Biochemist: The target is the bacterial ribonuclease VapC: MRLWILDTDTLSLFLHGEPNVCQRVSRVVPDELAVAIITVEEVLTGWYAEVRRARRDEQLVRAYAALQQAVEFFRFVRILPFNQDAVRRYHELRRQHRRVGTNDLRIAAIAMEHLGIVVTRNEGDFGVVEGLVTEDWSTLSE

The starting minibinder is: MSRREKIIEVILKPLARLYGIEDEEEAKELRSEIEKLADKGYDPMQIYAIANDYVMEKQRKKR

Computed backbone of the complex, before any changes:
């Protein structure tokens, strides 16, 4: 019934073993956890940039290994699409929130279309979006 | 490669790298824990989270 959508920063914390995020993920029913396609794009873009930045063979090998690992990992994650309904909502949000980053508004649009909760540490960007529910899993859940 | 084996590999390699697991016996122990979770039907995201906690606890005890 509930859907938690990890933003890119929170997914990174998860992959780096941050204990609070991992504990919450371990408790969530699999169908209730997802990422937006925008997060997939951001993660892959980051590793592609690392491949291009590598100056030594060992850096290049590590960068491609990380890219491959991300691709294989995303096969097992629920990924929400940026479809017609999401783009329509994004345009409404863009008109209202010109200072919020494009990718954050696209994630917000997807989340609102799914009645989902955005899991983020960035209340400043997501918190201005009326009707969007957010949670921060990097802090103790008390 | 089977789905089960793919899940195990997608989880084992990142955790071993993250925690610097180079000892073959430690890697086999971690793999065994991941296999148990996969056999119980946990989702890969859950397996990663639970196995992460297992490694963190084990690393804490070594120090």
């Amino acid at each position: 019934m509930r859907l938690w959508i990890l933003d890119t920063d929170t997914l990174s914390l998860f992959l780096h073993g941050e204990p609070n995020v991992c504990q919450r993920v371990s408790r969530v029913v699999p169908d209730e956890l997802a990422v937006a396609i925008i997060t997939v794009e951001e993660v892959l873009t980051g590793w592609y940039a690392e491949v291009r930045r590598a100056r030594r063979d060992e850096q290049l090998v590590r960068a491609y290994a990380a890219l491959q690992q991300a691709v294989e990992f995303f096969r097992f994650v629920r990924i929400l699409p940026f479809n017609q309904d999401a783009v329509r909502r994004y345009h409404e949000l863009r008109r209202q929130h010109r200072r919020v980053g494009t990718n954050d508004l696209r994630i917000a649009a997807i989340a609102m279309e799914h009645l989902g909760i955005v899991v983020t540490r960035n209340e400043g960007d997501f918190g201005v979006v009326e009707g969007l529910v957010t949670e921060d899993w990097s802090t103790l859940s008390e | 490669m089977s789905r089960r084996e793919k899940i195990i590999e997608v989880i084992l390699k990142p955790l071993a790298r993250l925690y610097g697991i180079e000892d073959e016996e430690e890697a086999k122990e971690l793999r065994s824990e991941i296999e148990k979770l996969a056999d119980k039907g946990y989702d890969p995201m859950q397996i990663y989270a639970i196995a992460n906690d297992y490694v963190m606890e084990k690393q804490r005890k070594k120090r």

Structural biologist: Every structure and binding effect here comes from computation, not measurement.

Biochemist: Leu18, in the binder's first helix, rests against the target's His16. Would the Leu18Val candidate be predicted to bind less well than the starting sequence?

Structural biologist: Yes, far less well. Valine only grazes the target's Leu15 and His16, probably because it is shorter and branches close to the backbone. The start remains the parent sequence, our best so far.

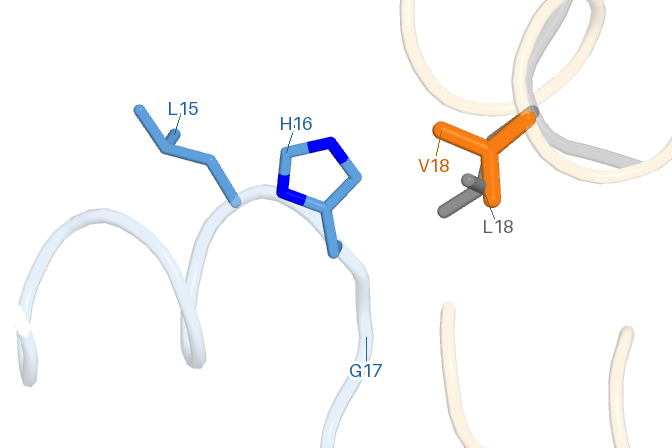
Leu18Val beside target Leu15, His16 and Gly17, with the old side chain gray, the new one orange and the target's residues blue. Throughout, dashed lines are the polar contacts of just the one model drawn; some don't hold up in repeat predictions, and the text doesn't count them.

Biochemist: Binder Pro44, in the third helix, touches target Phe76. Tell me whether Pro44Phe gains or loses predicted affinity.

Structural biologist: Neither; it is about unchanged, so proline stays. The ring adds target Phe73 and Val77, but binder Val10 loses Phe73 and Met45 loses Val77. It seems to take over its neighbours' contacts.

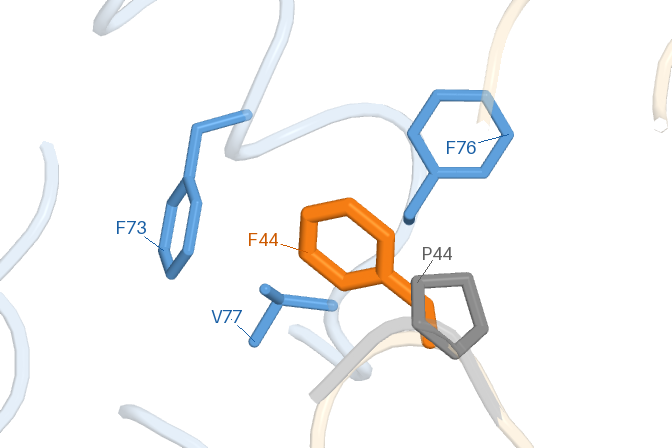
Pro44Phe with target Phe73, Phe76 and Val77.

Biochemist: In that same helix, Ile50 just brushes target Ser26. Tell me what Ile50Leu does to computed affinity.

Structural biologist: Raises it. Leucine settles against Ser26, although binder Asn52 loses target Cys22. Branching farther from the backbone probably improves the fit and suits a helix. This becomes the parent sequence.

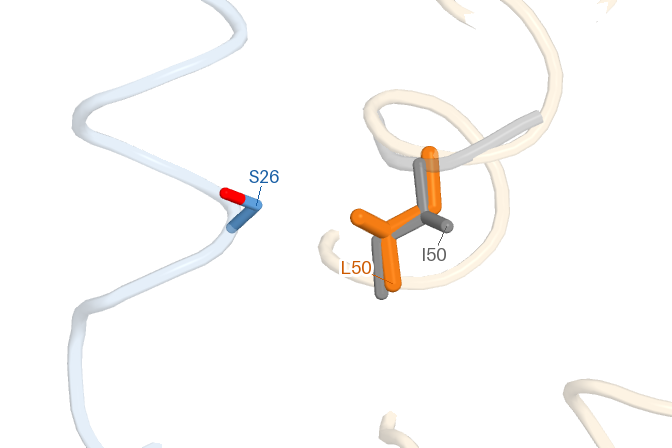
Ile50Leu with target Ser26.

Biochemist: Binder Lys6 sits near the target's like-charged Arg75, loop residue Asp43 touches target Pro30, and Pro44 meets Phe76. Does Lys6Gln/Asp43Ser/Pro44Phe compromise predicted binding relative to the parent sequence?

Structural biologist: No, it's an improvement, and all three carry forward. Gln6 hydrogen-bonds to Arg75 and touches Phe76, Ser43 keeps Pro30, and Phe44 meets Phe73, Phe76 and Val77. Binder Met45 loses Val77, and Gln46 loses Pro30. Trading repulsion for a hydrogen bond plausibly helps, but no single replacement can take the credit.

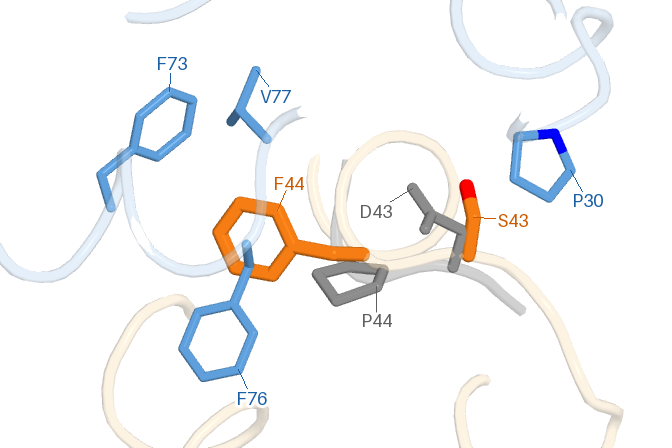
Pro44Phe and Asp43Ser with target Pro30, Phe73, Phe76 and Val77.

Biochemist: Binder Tyr19 skims target Gly17, Phe44 lies against Phe73, Phe76 and Val77, and Met56 touches Pro19. Is predicted binding preserved in Tyr19Lys/Phe44Tyr/Met56Leu?

Structural biologist: No, it's greatly reduced. Lys19 still skims Gly17, Tyr44 loses Val77, and Leu56 hardly reaches Pro19, though binder Met45 gains target Val25 and Val77. Poorer packing may contribute, but the replacements can't be separated.

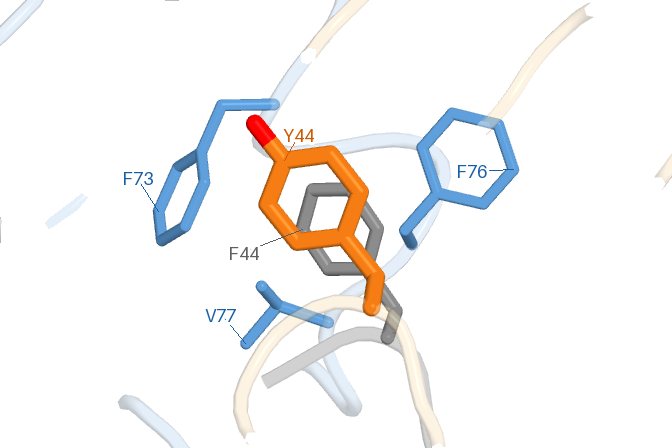
Phe44Tyr with target Phe73, Phe76 and Val77.

Biochemist: Ala49, in the binder's third helix, nestles against target Cys22, Val25 and Ser26. Describe how Ala49Leu is expected to bind compared with the parent sequence.

Structural biologist: Far more weakly, with no reliable bound arrangement emerging. The helix probably approaches so closely here that a methyl group fits and leucine does not.

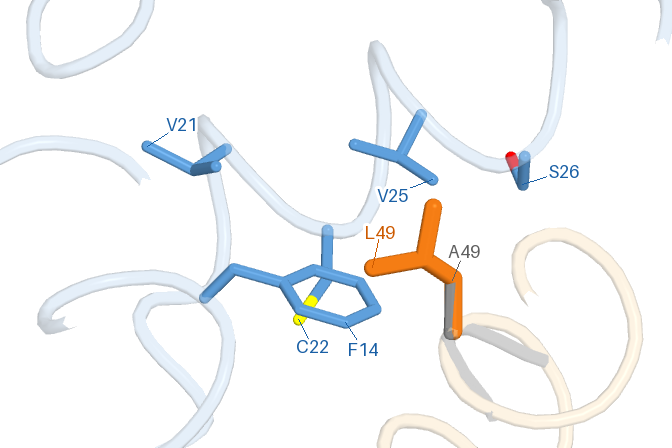
Ala49Leu laid onto the earlier design's pose, with target Phe14, Val21, Cys22, Val25 and Ser26.

Biochemist: Ser43, in the binder's loop, touches target Pro30. Would Ser43Asn be predicted to bind less well?

Structural biologist: Yes, less well. Asparagine keeps Pro30, while binder Gln6 slips off target Phe76. The contacts offer no clear explanation, and serine stays.

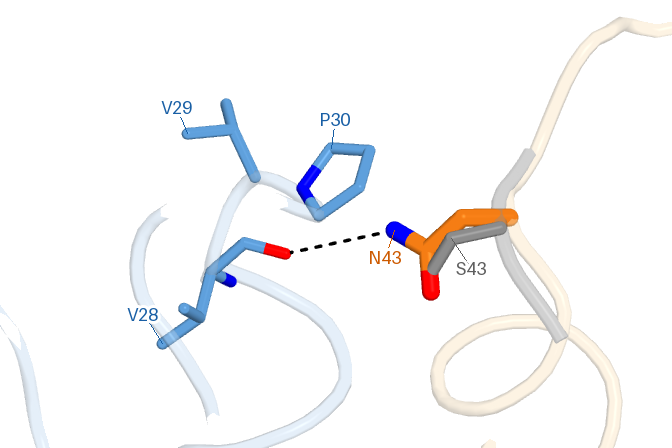
Ser43Asn with target Val28, Val29 and Pro30.

Biochemist: Binder Phe44 covers target Phe73, Phe76 and Val77. Tell me whether Phe44Ala gains or loses computed affinity.

Structural biologist: Neither, essentially. Alanine keeps only Phe76, and binder Met45 recovers Val77. Since proline and phenylalanine also tie, the ring appears dispensable, though the parent sequence retains it.

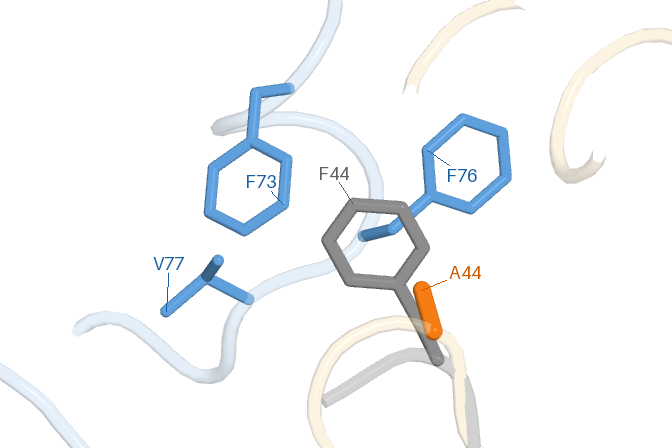
Phe44Ala with target Phe73, Phe76 and Val77.

Biochemist: Binder Gln6 hydrogen-bonds to target Arg75 and touches Phe76. Gln46 bonds to the target backbone at Ser26 and Val28, and Asn52 to that of Gly17. Tell me what Gln6Ile/Gln46His/Asn52Thr does to predicted affinity.

Structural biologist: Lowers it sharply. Ile6 keeps Phe76 but cannot bond to Arg75, Thr52 touches Cys22 without the Gly17 bond, and His46 bonds to the Val25 and Val28 backbone. Binder Val10 also loses Phe76, and Phe44 loses Val77. The missing hydrogen bonds are plausible causes, though none is tested alone.

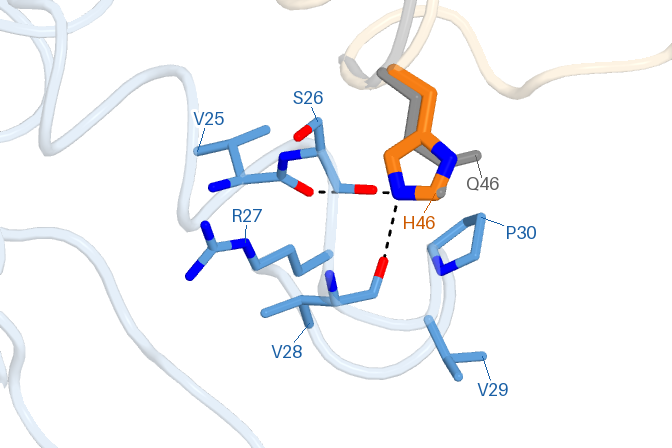
Gln46His with the target stretch from Val25 to Pro30.

Biochemist: In the binder's first helix, Arg3 touches target Phe76, Val10 meets Glu72, Phe73 and Phe76, and Leu18 meets His16. Does Arg3Lys/Val10Glu/Leu18Tyr compromise modelled binding?

Structural biologist: Yes, severely. Lys3 scarcely reaches Phe76, and Glu10 loses Phe73 while bringing negative charge beside Glu72. Tyr18 bonds to the His16 backbone, but binder Tyr48 and Asn52 lose their bonds to the target backbone. Charge repulsion beside an aromatic patch is one likely contributor.

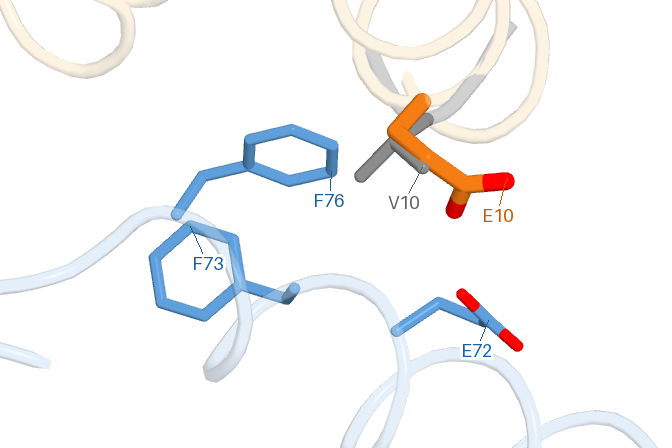
Val10Glu with target Glu72, Phe73 and Phe76.

Biochemist: Binder Arg3 and Phe44 both touch target Phe76, and Leu18 leans on His16. Is predicted binding preserved in Arg3Leu/Leu18Asp/Phe44Tyr?

Structural biologist: No, it's much reduced, and the complex is too uncertain to read contacts from. A short, charged aspartate may substitute poorly for leucine, but either other replacement could matter too.

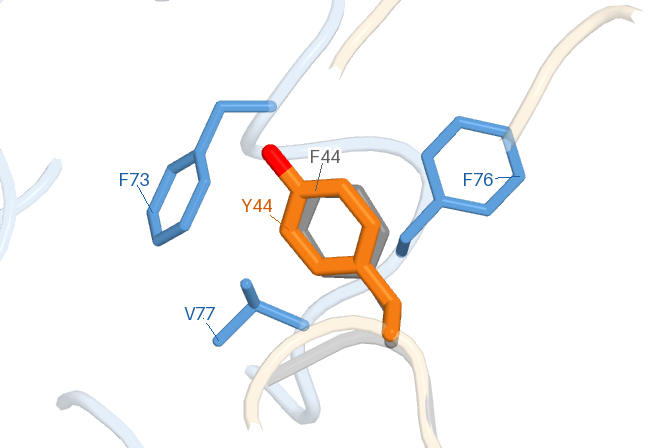
Phe44Tyr with target Phe73, Phe76 and Val77.

Biochemist: Binder Arg17 brushes target Ala65, Ala66 and Gln69, Ala38 in the second helix has no consistent target contact, and Ser43 touches Pro30. Describe the expected binding of Arg17Asp/Ala38Leu/Ser43Asp.

Structural biologist: About the same as the parent sequence, which stands. Asp17 hydrogen-bonds to Gln69, Leu38 still has no regular partner, and Asp43 keeps Pro30. Either these changes matter little or their effects cancel.

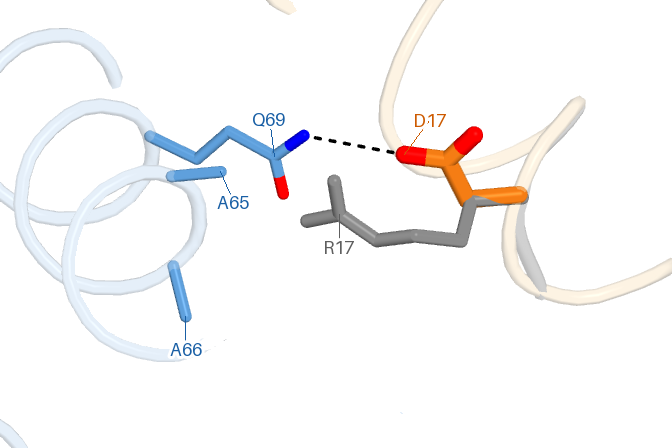
Arg17Asp with target Ala65, Ala66 and Gln69.

Biochemist: Asn52, in the binder's third helix, bonds to the target's Gly17 backbone and touches Cys22. Would Asn52Glu be predicted to bind less well?

Structural biologist: Yes, less well. Glutamate keeps the bond but leaves Cys22. Binder Tyr48 loses its bond to target Leu15 and Met56 loses Pro19, while Met45 gains Val25. The longer, charged side chain may unsettle the helix's seating.

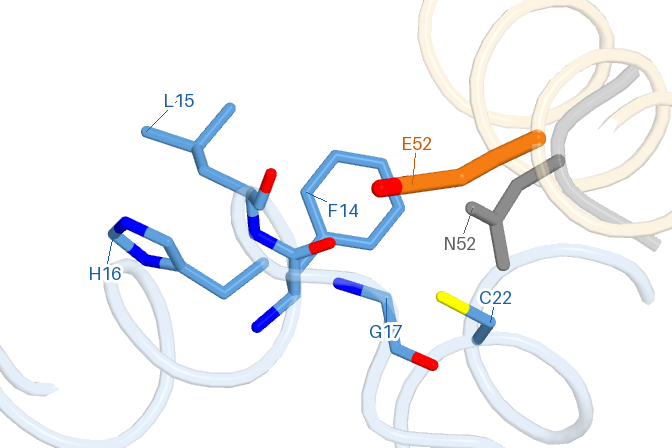
Asn52Glu with target Phe14, Leu15, His16, Gly17 and Cys22.

Biochemist: Binder Leu18 still rests on target His16. Tell me whether Leu18Ile gains or loses computed affinity.

Structural biologist: It loses affinity. Isoleucine makes only glancing contact with target Leu15 and His16. It is leucine's isomer, so shape seems to matter: like valine, it branches next to the backbone.

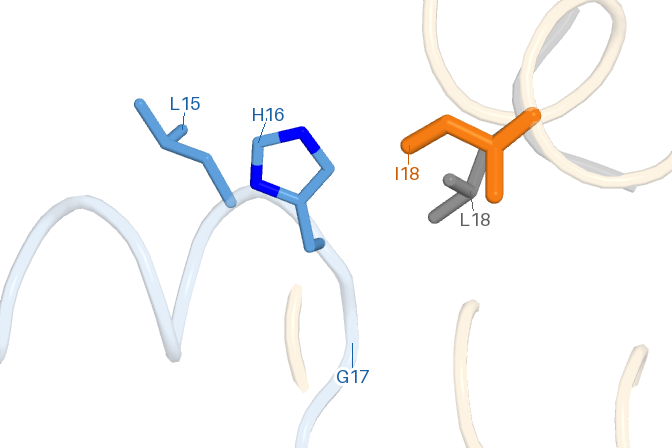
Leu18Ile with target Leu15, His16 and Gly17.

Biochemist: Pro14, within the binder's first helix, touches target Gln69. Tell me what Pro14Met does to predicted affinity.

Structural biologist: Raises it, giving a new parent sequence. Methionine keeps Gln69 and reaches target Phe73, and binder Lys13 gains a salt bridge with target Glu72. Meanwhile, binder Gln6 and Val10 lose Phe76, and Phe44 loses Val77. The added nonpolar reach probably helps, as may removing proline, which interrupts a helix's backbone hydrogen bonds.

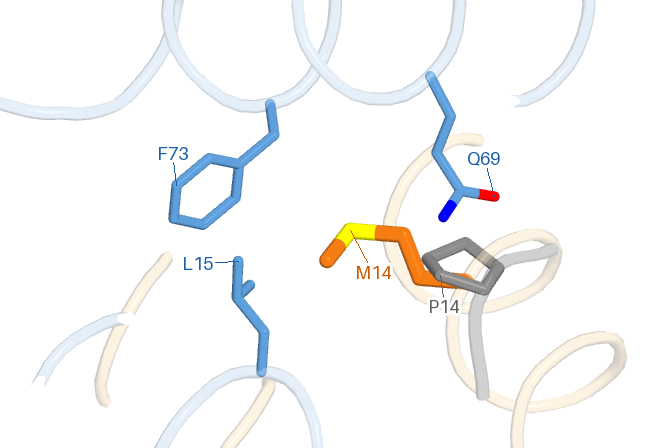
Pro14Met with target Leu15, Gln69 and Phe73.

Biochemist: Binder Tyr19 grazes target Gly17, Phe44 meets Phe73 and Phe76, and Ala49 meets Cys22 and Ser26. Does Tyr19Ser/Phe44Gln/Ala49Leu compromise predicted binding?

Structural biologist: Yes, heavily, and no trustworthy complex emerges. Ala49Leu does the same alone, so crowding there may be enough to explain it. We learn little about the other two.

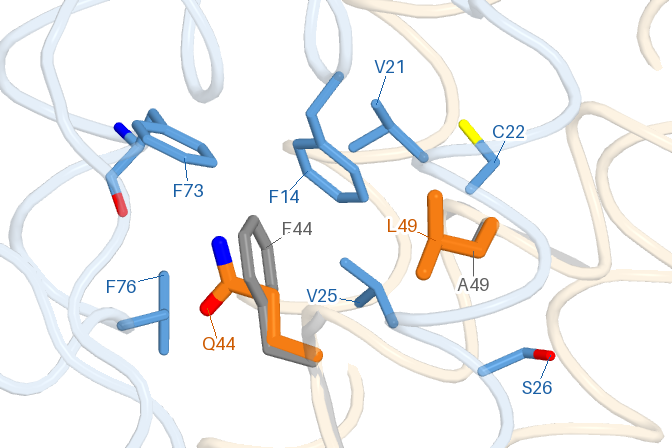
Ala49Leu and Phe44Gln laid onto the earlier design's pose, with target residues including Cys22, Val25, Ser26, Phe73 and Phe76.

Biochemist: Binder Gln6 bonds to target Arg75, Arg17 skims Ala65, Ala66 and Gln69, and Met45 sits among Phe14, Leu33 and Phe73. Is modelled binding preserved in Gln6Asn/Arg17Leu/Met45Gln?

Structural biologist: No, it falls steeply. The shorter Asn6 loses the Arg75 bond, and Leu17 stays peripheral. Gln45 keeps Leu33 and bonds to the Phe76 backbone but abandons Phe14 and Phe73, and binder Lys13 loses its salt bridge. An amide probably suits that oily pocket poorly, though its share of the loss is unknown.

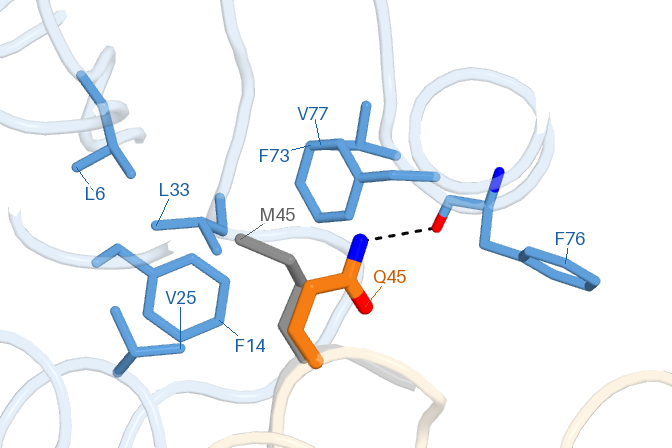
Met45Gln with target residues including Phe14, Leu33, Phe73 and Phe76.

Biochemist: With Met14 in the parent sequence, binder Leu18 still touches target His16. Describe how Leu18Val is expected to bind now.

Structural biologist: More weakly, though the drop is smaller than before. Valine maintains contact with His16 this time, and the backbone of binder Lys13 bonds to target Gln69. The contacts don't explain this loss; leucine may simply fit more closely or support the helix better.

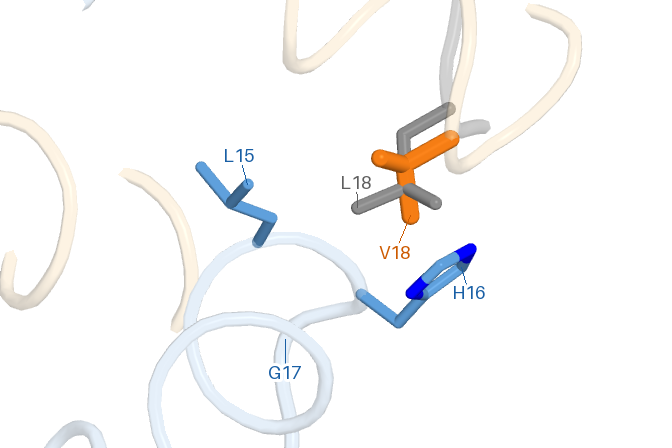
Leu18Val with target Leu15, His16 and Gly17.

Biochemist: Ile7, in the binder's first helix, lies against target Phe76. Would Ile7Gln be predicted to bind less well?

Structural biologist: No, about as well, so isoleucine stays. Glutamine also lies against Phe76, perhaps using its methylene groups. Binder Gln6 regains Phe76, while Arg3 approaches the target's like-charged Arg75, and these effects may offset each other.

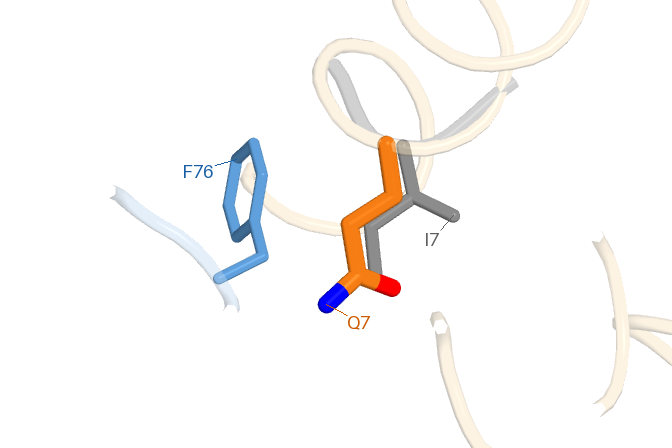
Ile7Gln with target Phe76.

Biochemist: Which design is best overall?

Structural biologist: The one carrying Lys6Gln/Pro14Met/Asp43Ser/Pro44Phe/Ile50Leu. It has a confidently modelled interface and is predicted to bind far better than the start.

Its sequence is: MSRREQIIEVILKMLARLYGIEDEEEAKELRSEIEKLADKGYSFMQIYALANDYVMEKQRKKR

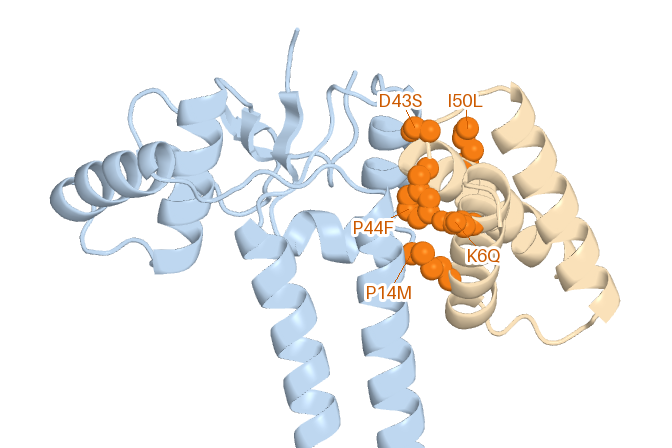
The final complex, with the target pale blue, the binder pale orange and the side chains that differ from the start as orange spheres.

Biochemist: What does this target want from a binder?

Structural biologist: Along the binder's third helix, the predictions favor nonpolar Met45 among target Phe14, Leu33 and Phe73, a small Ala49 against Cys22 and Ser26, and Leu50 beside Ser26. Binder Gln46, Tyr48 and Asn52 supply hydrogen bonds to the target backbone, and Met56 covers target Pro19.

Along the first helix, they favor Leu18 against target His16 and Met14 reaching Phe73. The best design also pairs neutral Gln6 with target Arg75, and Lys13 with Glu72. Binder positions 7 and 44, both beside target Phe76, look more tolerant.

Single replacements argue against bulk at binder position 49, valine or isoleucine at 18, asparagine at 43 and glutamate at 52. Combined replacements suggest, less firmly, avoiding negative charge at 10, a polar side chain at 45 and loss of the hydrogen bond from position 6.